Our target was an acyl carrier protein from an unclassified Streptomyces.

Target sequence: MNSENALEAITQVIRQLSEEQDQPIDHDTRLNEDLGLDSLSQIEVITSVEKLLSLTVPDDQVAKIRTVGDIVTVVLALSR

Starting nanobody, numbered sequentially rather than by an antibody scheme: EVQLVESGGGLVQAGGSLRLSCVASGIISDGNYMAWYRQPPGNERDWVATIWGDITVYADSVKGRFTVSRDNAKNTLYLQMNSLEPEDTATYYCWDIDNDIWGQGTLVTVSS

Computed backbone of the complex, before any changes:
Amino acid sequence: MNSENALEAITQVIRQLSEEQDQPIDHDTRLNEDLGLDSLSQIEVITSVEKLLSLTVPDDQVAKIRTVGDIVTVVLALSR
Amino acid sequence: EVQLVESGGGLVQAGGSLRLSCVASGIISDGNYMAWYRQPPGNERDWVATIWGDITVYADSVKGRFTVSRDNAKNTLYLQMNSLEPEDTATYYCWDIDNDIWGQGTLVTVSS
């Protein structure tokens, strides 16, 4: 899995969980401030990514996630 | 209670194709995460692919050769396997991730 494929998968999850999310998404996109996702919705995104990619993100890493790029970084590290 | 049954495995020559089926006794919908795993002889179970709604993701080793699809009317998940290699020899399992239900597997043997 590379960064571009990870970003694409994460973006599709966000759009599937939030039907109204048509805005551009990149690594710098903030989950709360830019996408309006509350804490529960952010956990749903991370959980969906875990299921889709067969990964488990440690709780302490979940707590540090603020941007879409943060999710990409965690996914790439766990894919190794 | 959902049960999963894989079928379509068999012996095929390298370069060949097979289509596996996973039939569910209950309802499979676009909201369910479904996956294919495989267990090569003497090895651990390896992730192959996952499907959720219109999203499909593949392990690097099978990307471009394998395609997952779903027929909700038939409660069936498919794995189309093309350009098969001896390294693809394994028992293939489907997994309903949300319900944590595994099928019993179907054996695929790829001979050179």

Every structure and binding outcome here was a computational estimate, and none was measured.

## Candidate 1: Y33E and I97D

We began with two mutations. The binder's Tyr33, in CDR1, hydrogen-bonded to the target's Ser48 and lay against Ser48 and Lys51, while Ile97, in CDR3, also touched Lys51. With both engineered in, the target was predicted to find a far looser partner. No reliable pose emerged, and we couldn't tell which acid was responsible. The starting design remained our template, the best so far.

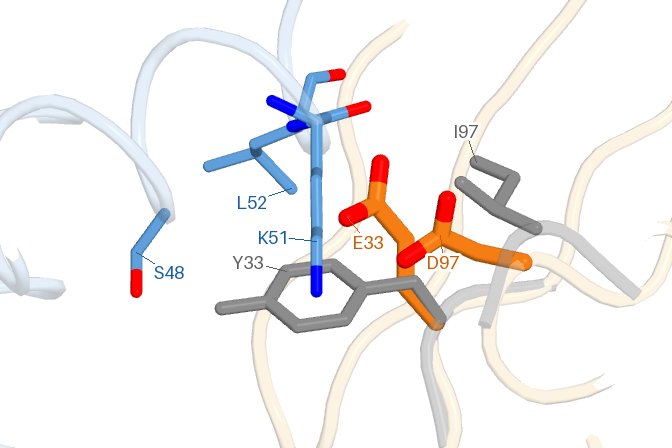
Y33E and I97D overlaid on the earlier pose near Ser48, Lys51 and Leu52, with old side chains gray, new ones orange and target residues blue. In every panel, a dashed line is a polar contact in that particular model; only those that persist from model to model count as bonds in the text.

## Candidate 2: D54Y

The binder's Asp54, in CDR2, only grazed the target's Gln16. According to the structural model, D54Y left binding about the same. Tyrosine also just brushed Gln16, suggesting a peripheral position, and we kept the aspartate.

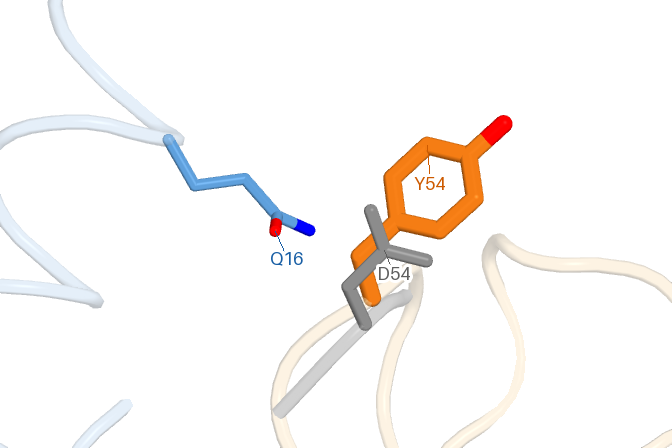
D54Y beside the target's Gln16.

## Candidate 3: D98I

In CDR3, Asp98 formed a salt bridge with the target's Lys51. The D98I variant's predicted engagement faded sharply. It had no dependable pose, perhaps because isoleucine removed a helpful charge near that lysine.

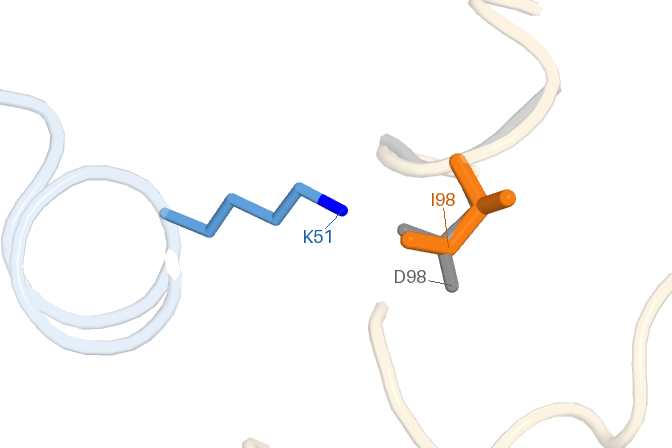
D98I overlaid on the earlier pose, with the target's Lys51.

## Candidate 4: Y33D

Next, Tyr33 alone gave up its place against the target's Ser48 and Lys51. Basically, Y33D pushed predicted binding steeply downward. The model couldn't place this variant confidently. Despite the nearby lysine, a short acid apparently made a poor substitute for a ring.

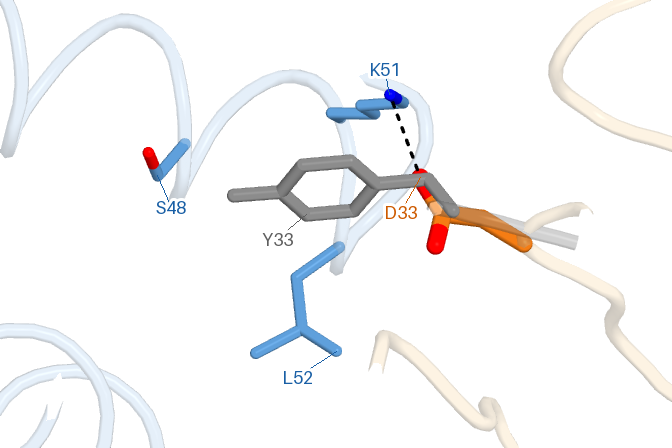
Y33D near the target's Ser48, Lys51 and Leu52.

## Candidate 5: Y33M

Methionine then replaced the same tyrosine, which could both pack and hydrogen-bond to the target's Ser48. The predicted affinity conferred by Y33M exceeded the template's. Met33 nestled against Lys51 and Leu52, while the Ser48 hydrogen bond and the binder's Asp98 salt bridge both disappeared. Nonpolar packing seemed to matter more than either, and this became the template.

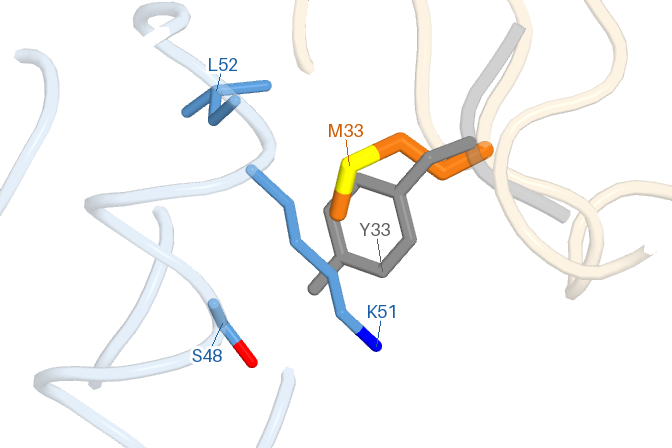
Y33M with the target's Ser48, Lys51 and Leu52.

## Candidate 6: M33S

Our new Met33 rested on the target's Lys51 and Leu52. With M33S built in, the target was expected to find a much looser partner. No trustworthy pose appeared, and serine was probably too small and polar to cover that patch.

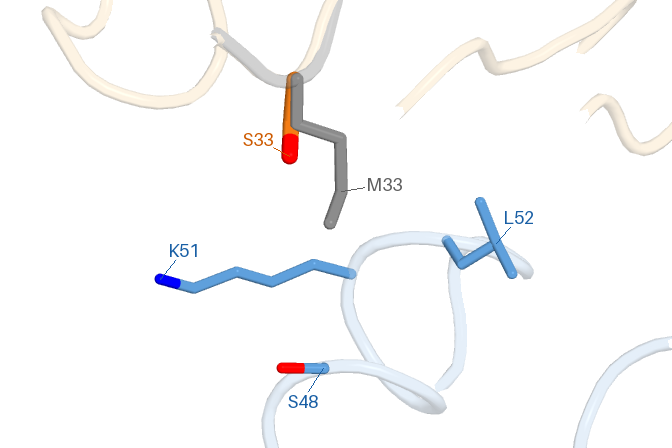
M33S superimposed on the earlier pose near the target's Ser48, Lys51 and Leu52.

## Candidate 7: M33T

What about threonine in place of methionine, against the target's Lys51 and Leu52? According to the model, M33T decreased binding. Thr33 kept Lys51 but lost Leu52, plausibly for lack of reach. The binder's Asp98 salt bridge returned without making up the difference, so methionine stayed.

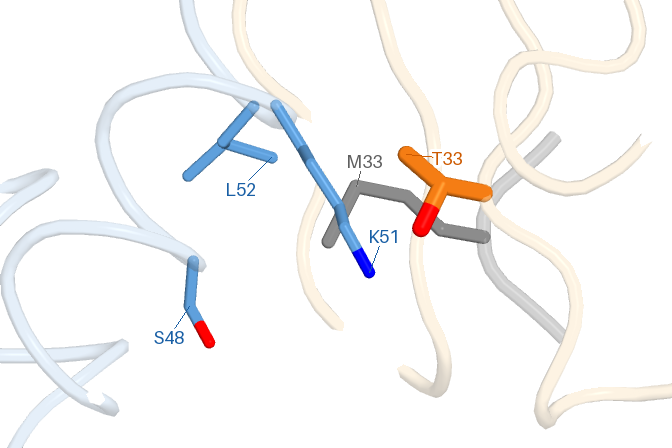
M33T near the target's Ser48, Lys51 and Leu52.

## Candidate 8: V57I

Over in CDR2, Val57 sat against the target's Leu52 and Leu53. The V57I variant's modelled engagement fell away badly, leaving no convincing pose. The contacts didn't explain why one extra carbon cost so much, though a tight fit was one possibility.

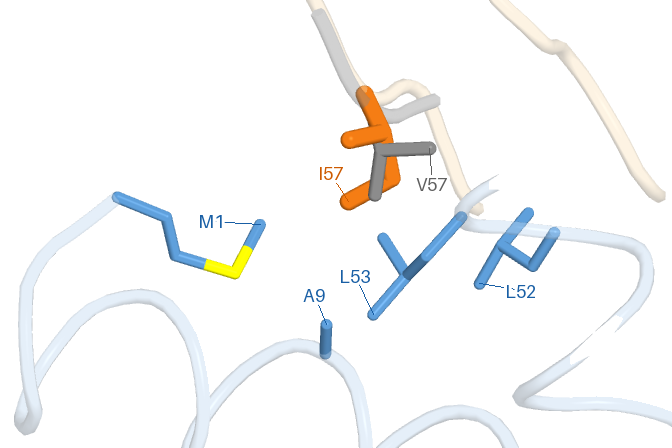
V57I among the target's Met1, Ala9, Leu52 and Leu53.

## Candidate 9: M33Y and W52F

Here Met33, on the target's Lys51 and Leu52, changed along with CDR2's Trp52, which spanned Val13, Gln16, Leu17 and Ser48. Basically, the pair pushed computed binding downward. Tyr33 regained its Ser48 contacts and the Asp98 bridge returned, but Phe52 reached only Gln16, and the binder's framework Trp47 lost the target's Ser54. The smaller ring at 52 may have hurt, though tyrosine had already trailed methionine at 33.

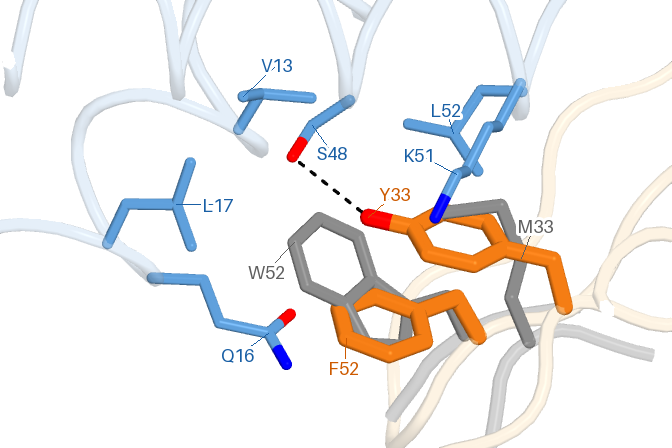
M33Y and W52F with the target's Val13, Gln16, Leu17, Ser48, Lys51 and Leu52.

## Candidate 10: I55T and I97F

Two binder isoleucines changed together: Ile55, in CDR2, touched the target's Gln12 and Leu52, and Ile97 touched Lys51. The pair's predicted affinity trailed the template's by a wide margin. Without a credible pose or separate variants, we couldn't distinguish lost nonpolar surface at 55 from excess bulk at 97.

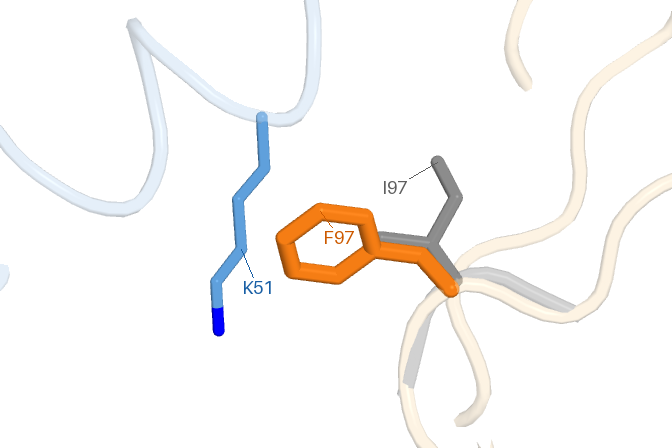
I97F laid onto the earlier pose beside the target's Lys51.

## Candidate 11: T50D

The binder's Thr50, in CDR2, leaned on the target's Leu52 and hydrogen-bonded to its backbone. Given T50D, the target was predicted to find a far weaker partner. The pose became uncertain, possibly because a charged carboxylate couldn't replace a hydroxyl donor beside a leucine.

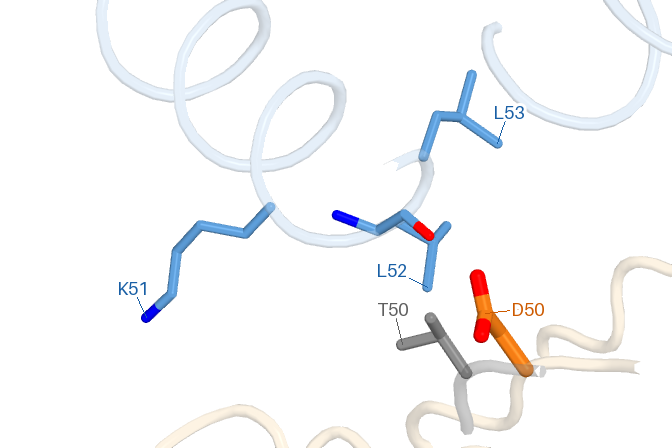
T50D near the target's Lys51, Leu52 and Leu53.

## Candidate 12: T50L and D98Y

Thr50, with its hydrogen bond to the target's Leu52, now changed alongside Asp98, which had no stable contact in this template. According to the model, the combination greatly decreased binding. No firm pose resulted. Leucine's side chain couldn't supply that bond, but the loss might also have come from D98Y.

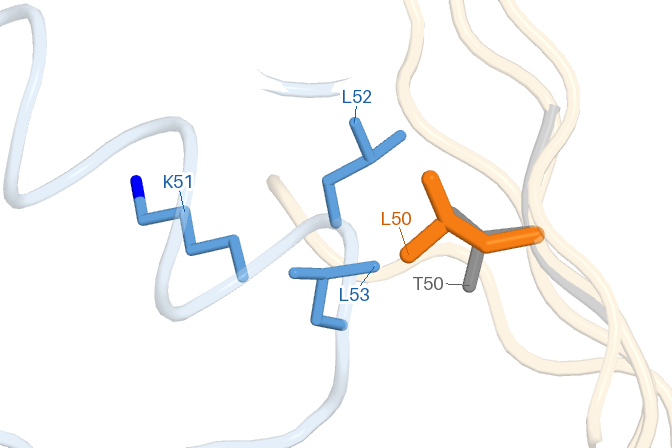
T50L overlaid on the earlier pose, with the target's Lys51, Leu52 and Leu53.

## Candidate 13: G53F

Gly53, in CDR2, made only glancing contact with the target's Gln16. The G53F variant's predicted engagement intensified. Phe53 settled against Gln16, and the binder's Asp98 bridged to Lys51 again. The ring likely supplied surface that glycine couldn't, and this candidate became the template.

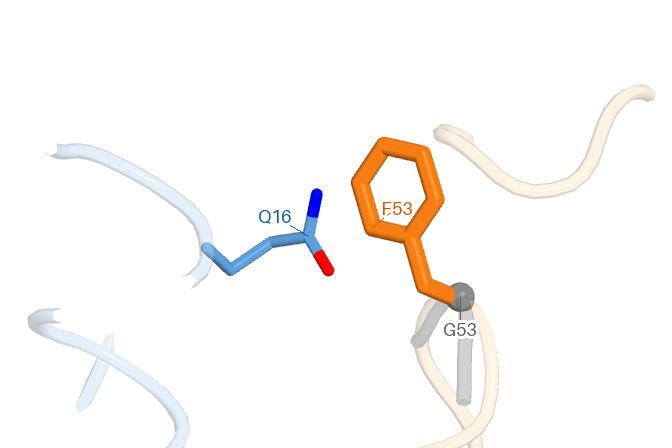
G53F beside the target's Gln16.

## Candidate 14: T50Y

We returned to Thr50, still packed against the target's Leu52 and bonded to its backbone. Basically, T50Y drove predicted binding far downward, with no reliable pose. Tyrosine offered a hydroxyl, but on a long, rigid ring, so the site probably needed threonine's compact geometry too.

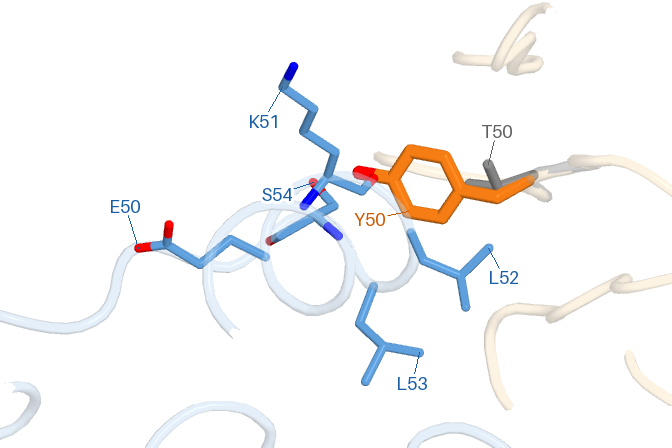
T50Y placed on the earlier pose near the target's Glu50, Lys51, Leu52, Leu53 and Ser54.

## Candidate 15: W52N

The binder's Trp52 covered the target's Val13, Gln16, Leu17 and Ser48. The computed affinity conferred by W52N fell far short of the template's. The model found no convincing arrangement. Small, polar asparagine presumably couldn't cover that broad, partly hydrophobic helical surface.

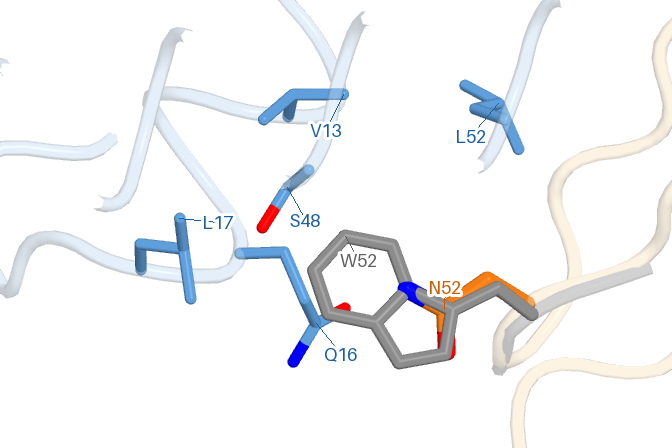
W52N overlaid on the earlier pose, with the target's Val13, Gln16, Leu17, Ser48 and Leu52.

## Candidate 16: I97P

Back in CDR3, Ile97 lay along the target's Lys51. With I97P engineered in, the target was expected to find a much looser partner. Pro97 held no lasting contact, although the binder's Met33 picked up Ser48. Proline may have both given up the lysine and constrained the loop.

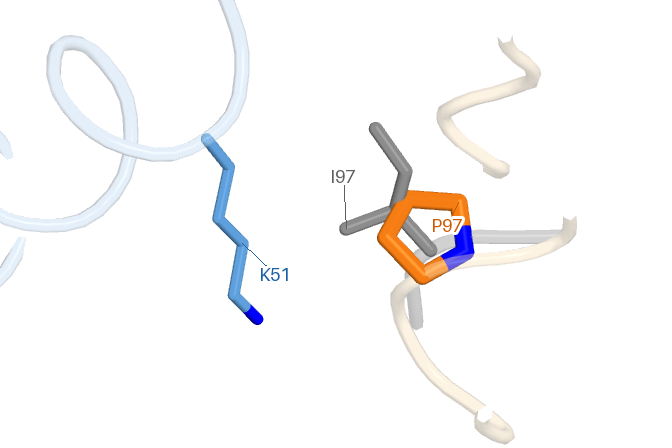
I97P near the target's Lys51.

## Candidate 17: F53E

The recently added Phe53 rested against the target's Gln16. According to the model, F53E sharply decreased binding. Glu53 still touched Gln16 and even hydrogen-bonded to it, but the binder's Asp98 bridge vanished. Since even glycine had been workable here, the added charge may have been a liability.

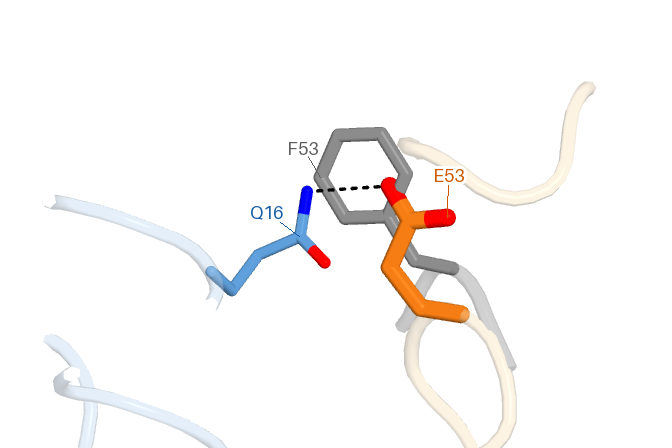
F53E beside the target's Gln16.

## Candidate 18: M33F and I97D

Both residues here touched the target's Lys51, and Met33 also reached Leu52. The double variant's predicted engagement strengthened. Phe33 covered Ser48, Lys51 and Leu52, while Asp97 both packed against Lys51 and formed a salt bridge with it. Wider coverage and charge pairing were both plausible reasons, but neither mutation was tested alone. This became the template, and it showed that Asp97 could be tolerated, pointing toward Glu33 as the trouble in our first candidate.

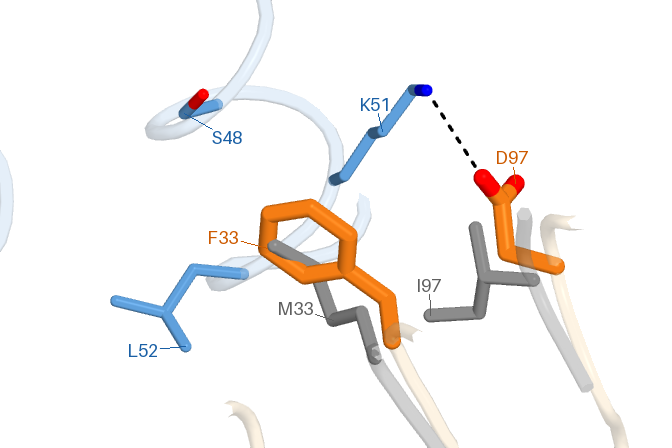
M33F and I97D with the target's Ser48, Lys51 and Leu52.

## Candidate 19: F33Y

This mutation added just a hydroxyl to Phe33, which lay across the target's Ser48, Lys51 and Leu52. Basically, F33Y pushed predicted binding downward. Tyr33 kept all three contacts and hydrogen-bonded to Ser48, and the binder's Trp52 gained Leu52. The contacts therefore didn't explain the decline, though stripping water from the hydroxyl might have cost more than its bond repaid. Phenylalanine stayed.

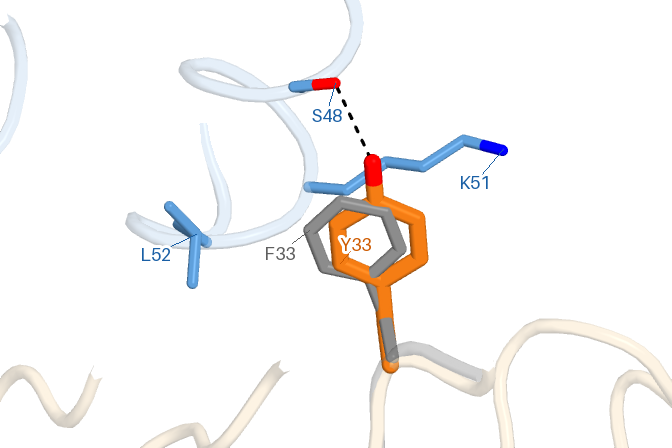
F33Y against the target's Ser48, Lys51 and Leu52.

## What the target wanted

The best design was candidate 18, carrying Y33F, G53F and I97D relative to the start. It had a confidently modelled interface and far better predicted binding than the starting nanobody.

Final sequence: EVQLVESGGGLVQAGGSLRLSCVASGIISDGNFMAWYRQPPGNERDWVATIWFDITVYADSVKGRFTVSRDNAKNTLYLQMNSLEPEDTATYYCWDDDNDIWGQGTLVTVSS

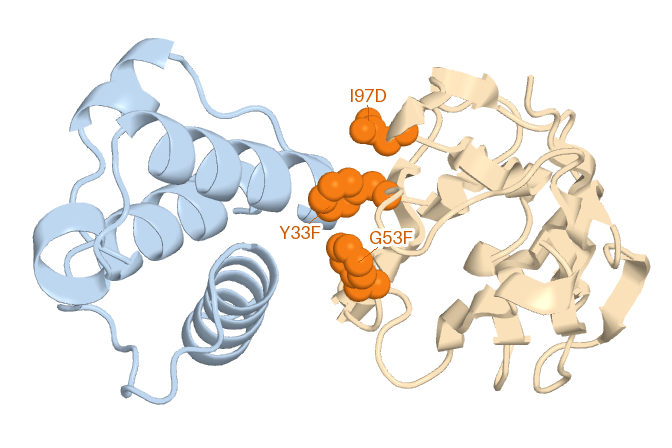
The final complex, with the target pale blue, the binder pale orange and side chains that differ from the start as orange spheres.

So what did the predictions favor? Around the target's Ser48, Lys51 and Leu52, they favored a large nonpolar side chain at binder position 33, with phenylalanine and methionine each beating tyrosine. Aspartate at 97 suited Lys51, at least alongside Phe33. Asp98 made no steady contact in the final design, but neither candidate that replaced it fared well.

Along the target's Val13, Gln16 and Leu17, the predictions favored the broad ring of Trp52, with Phe53 adding cover on Gln16. Around Leu52, they favored keeping compact Thr50 for its backbone hydrogen bond, Val57 for its fit, and Ile55, which was never changed alone. The binder's framework Tyr37, Trp47 and Asp60 added contacts with the target's Leu53, Ser54 and Met1, but went untested.

The changes to avoid were acids at 33, 50 or 53, small polar residues at 33 or 52, extra bulk at 50 or 57, and proline at 97. In these predictions, well-fitted nonpolar surface generally counted for more than an added hydrogen bond.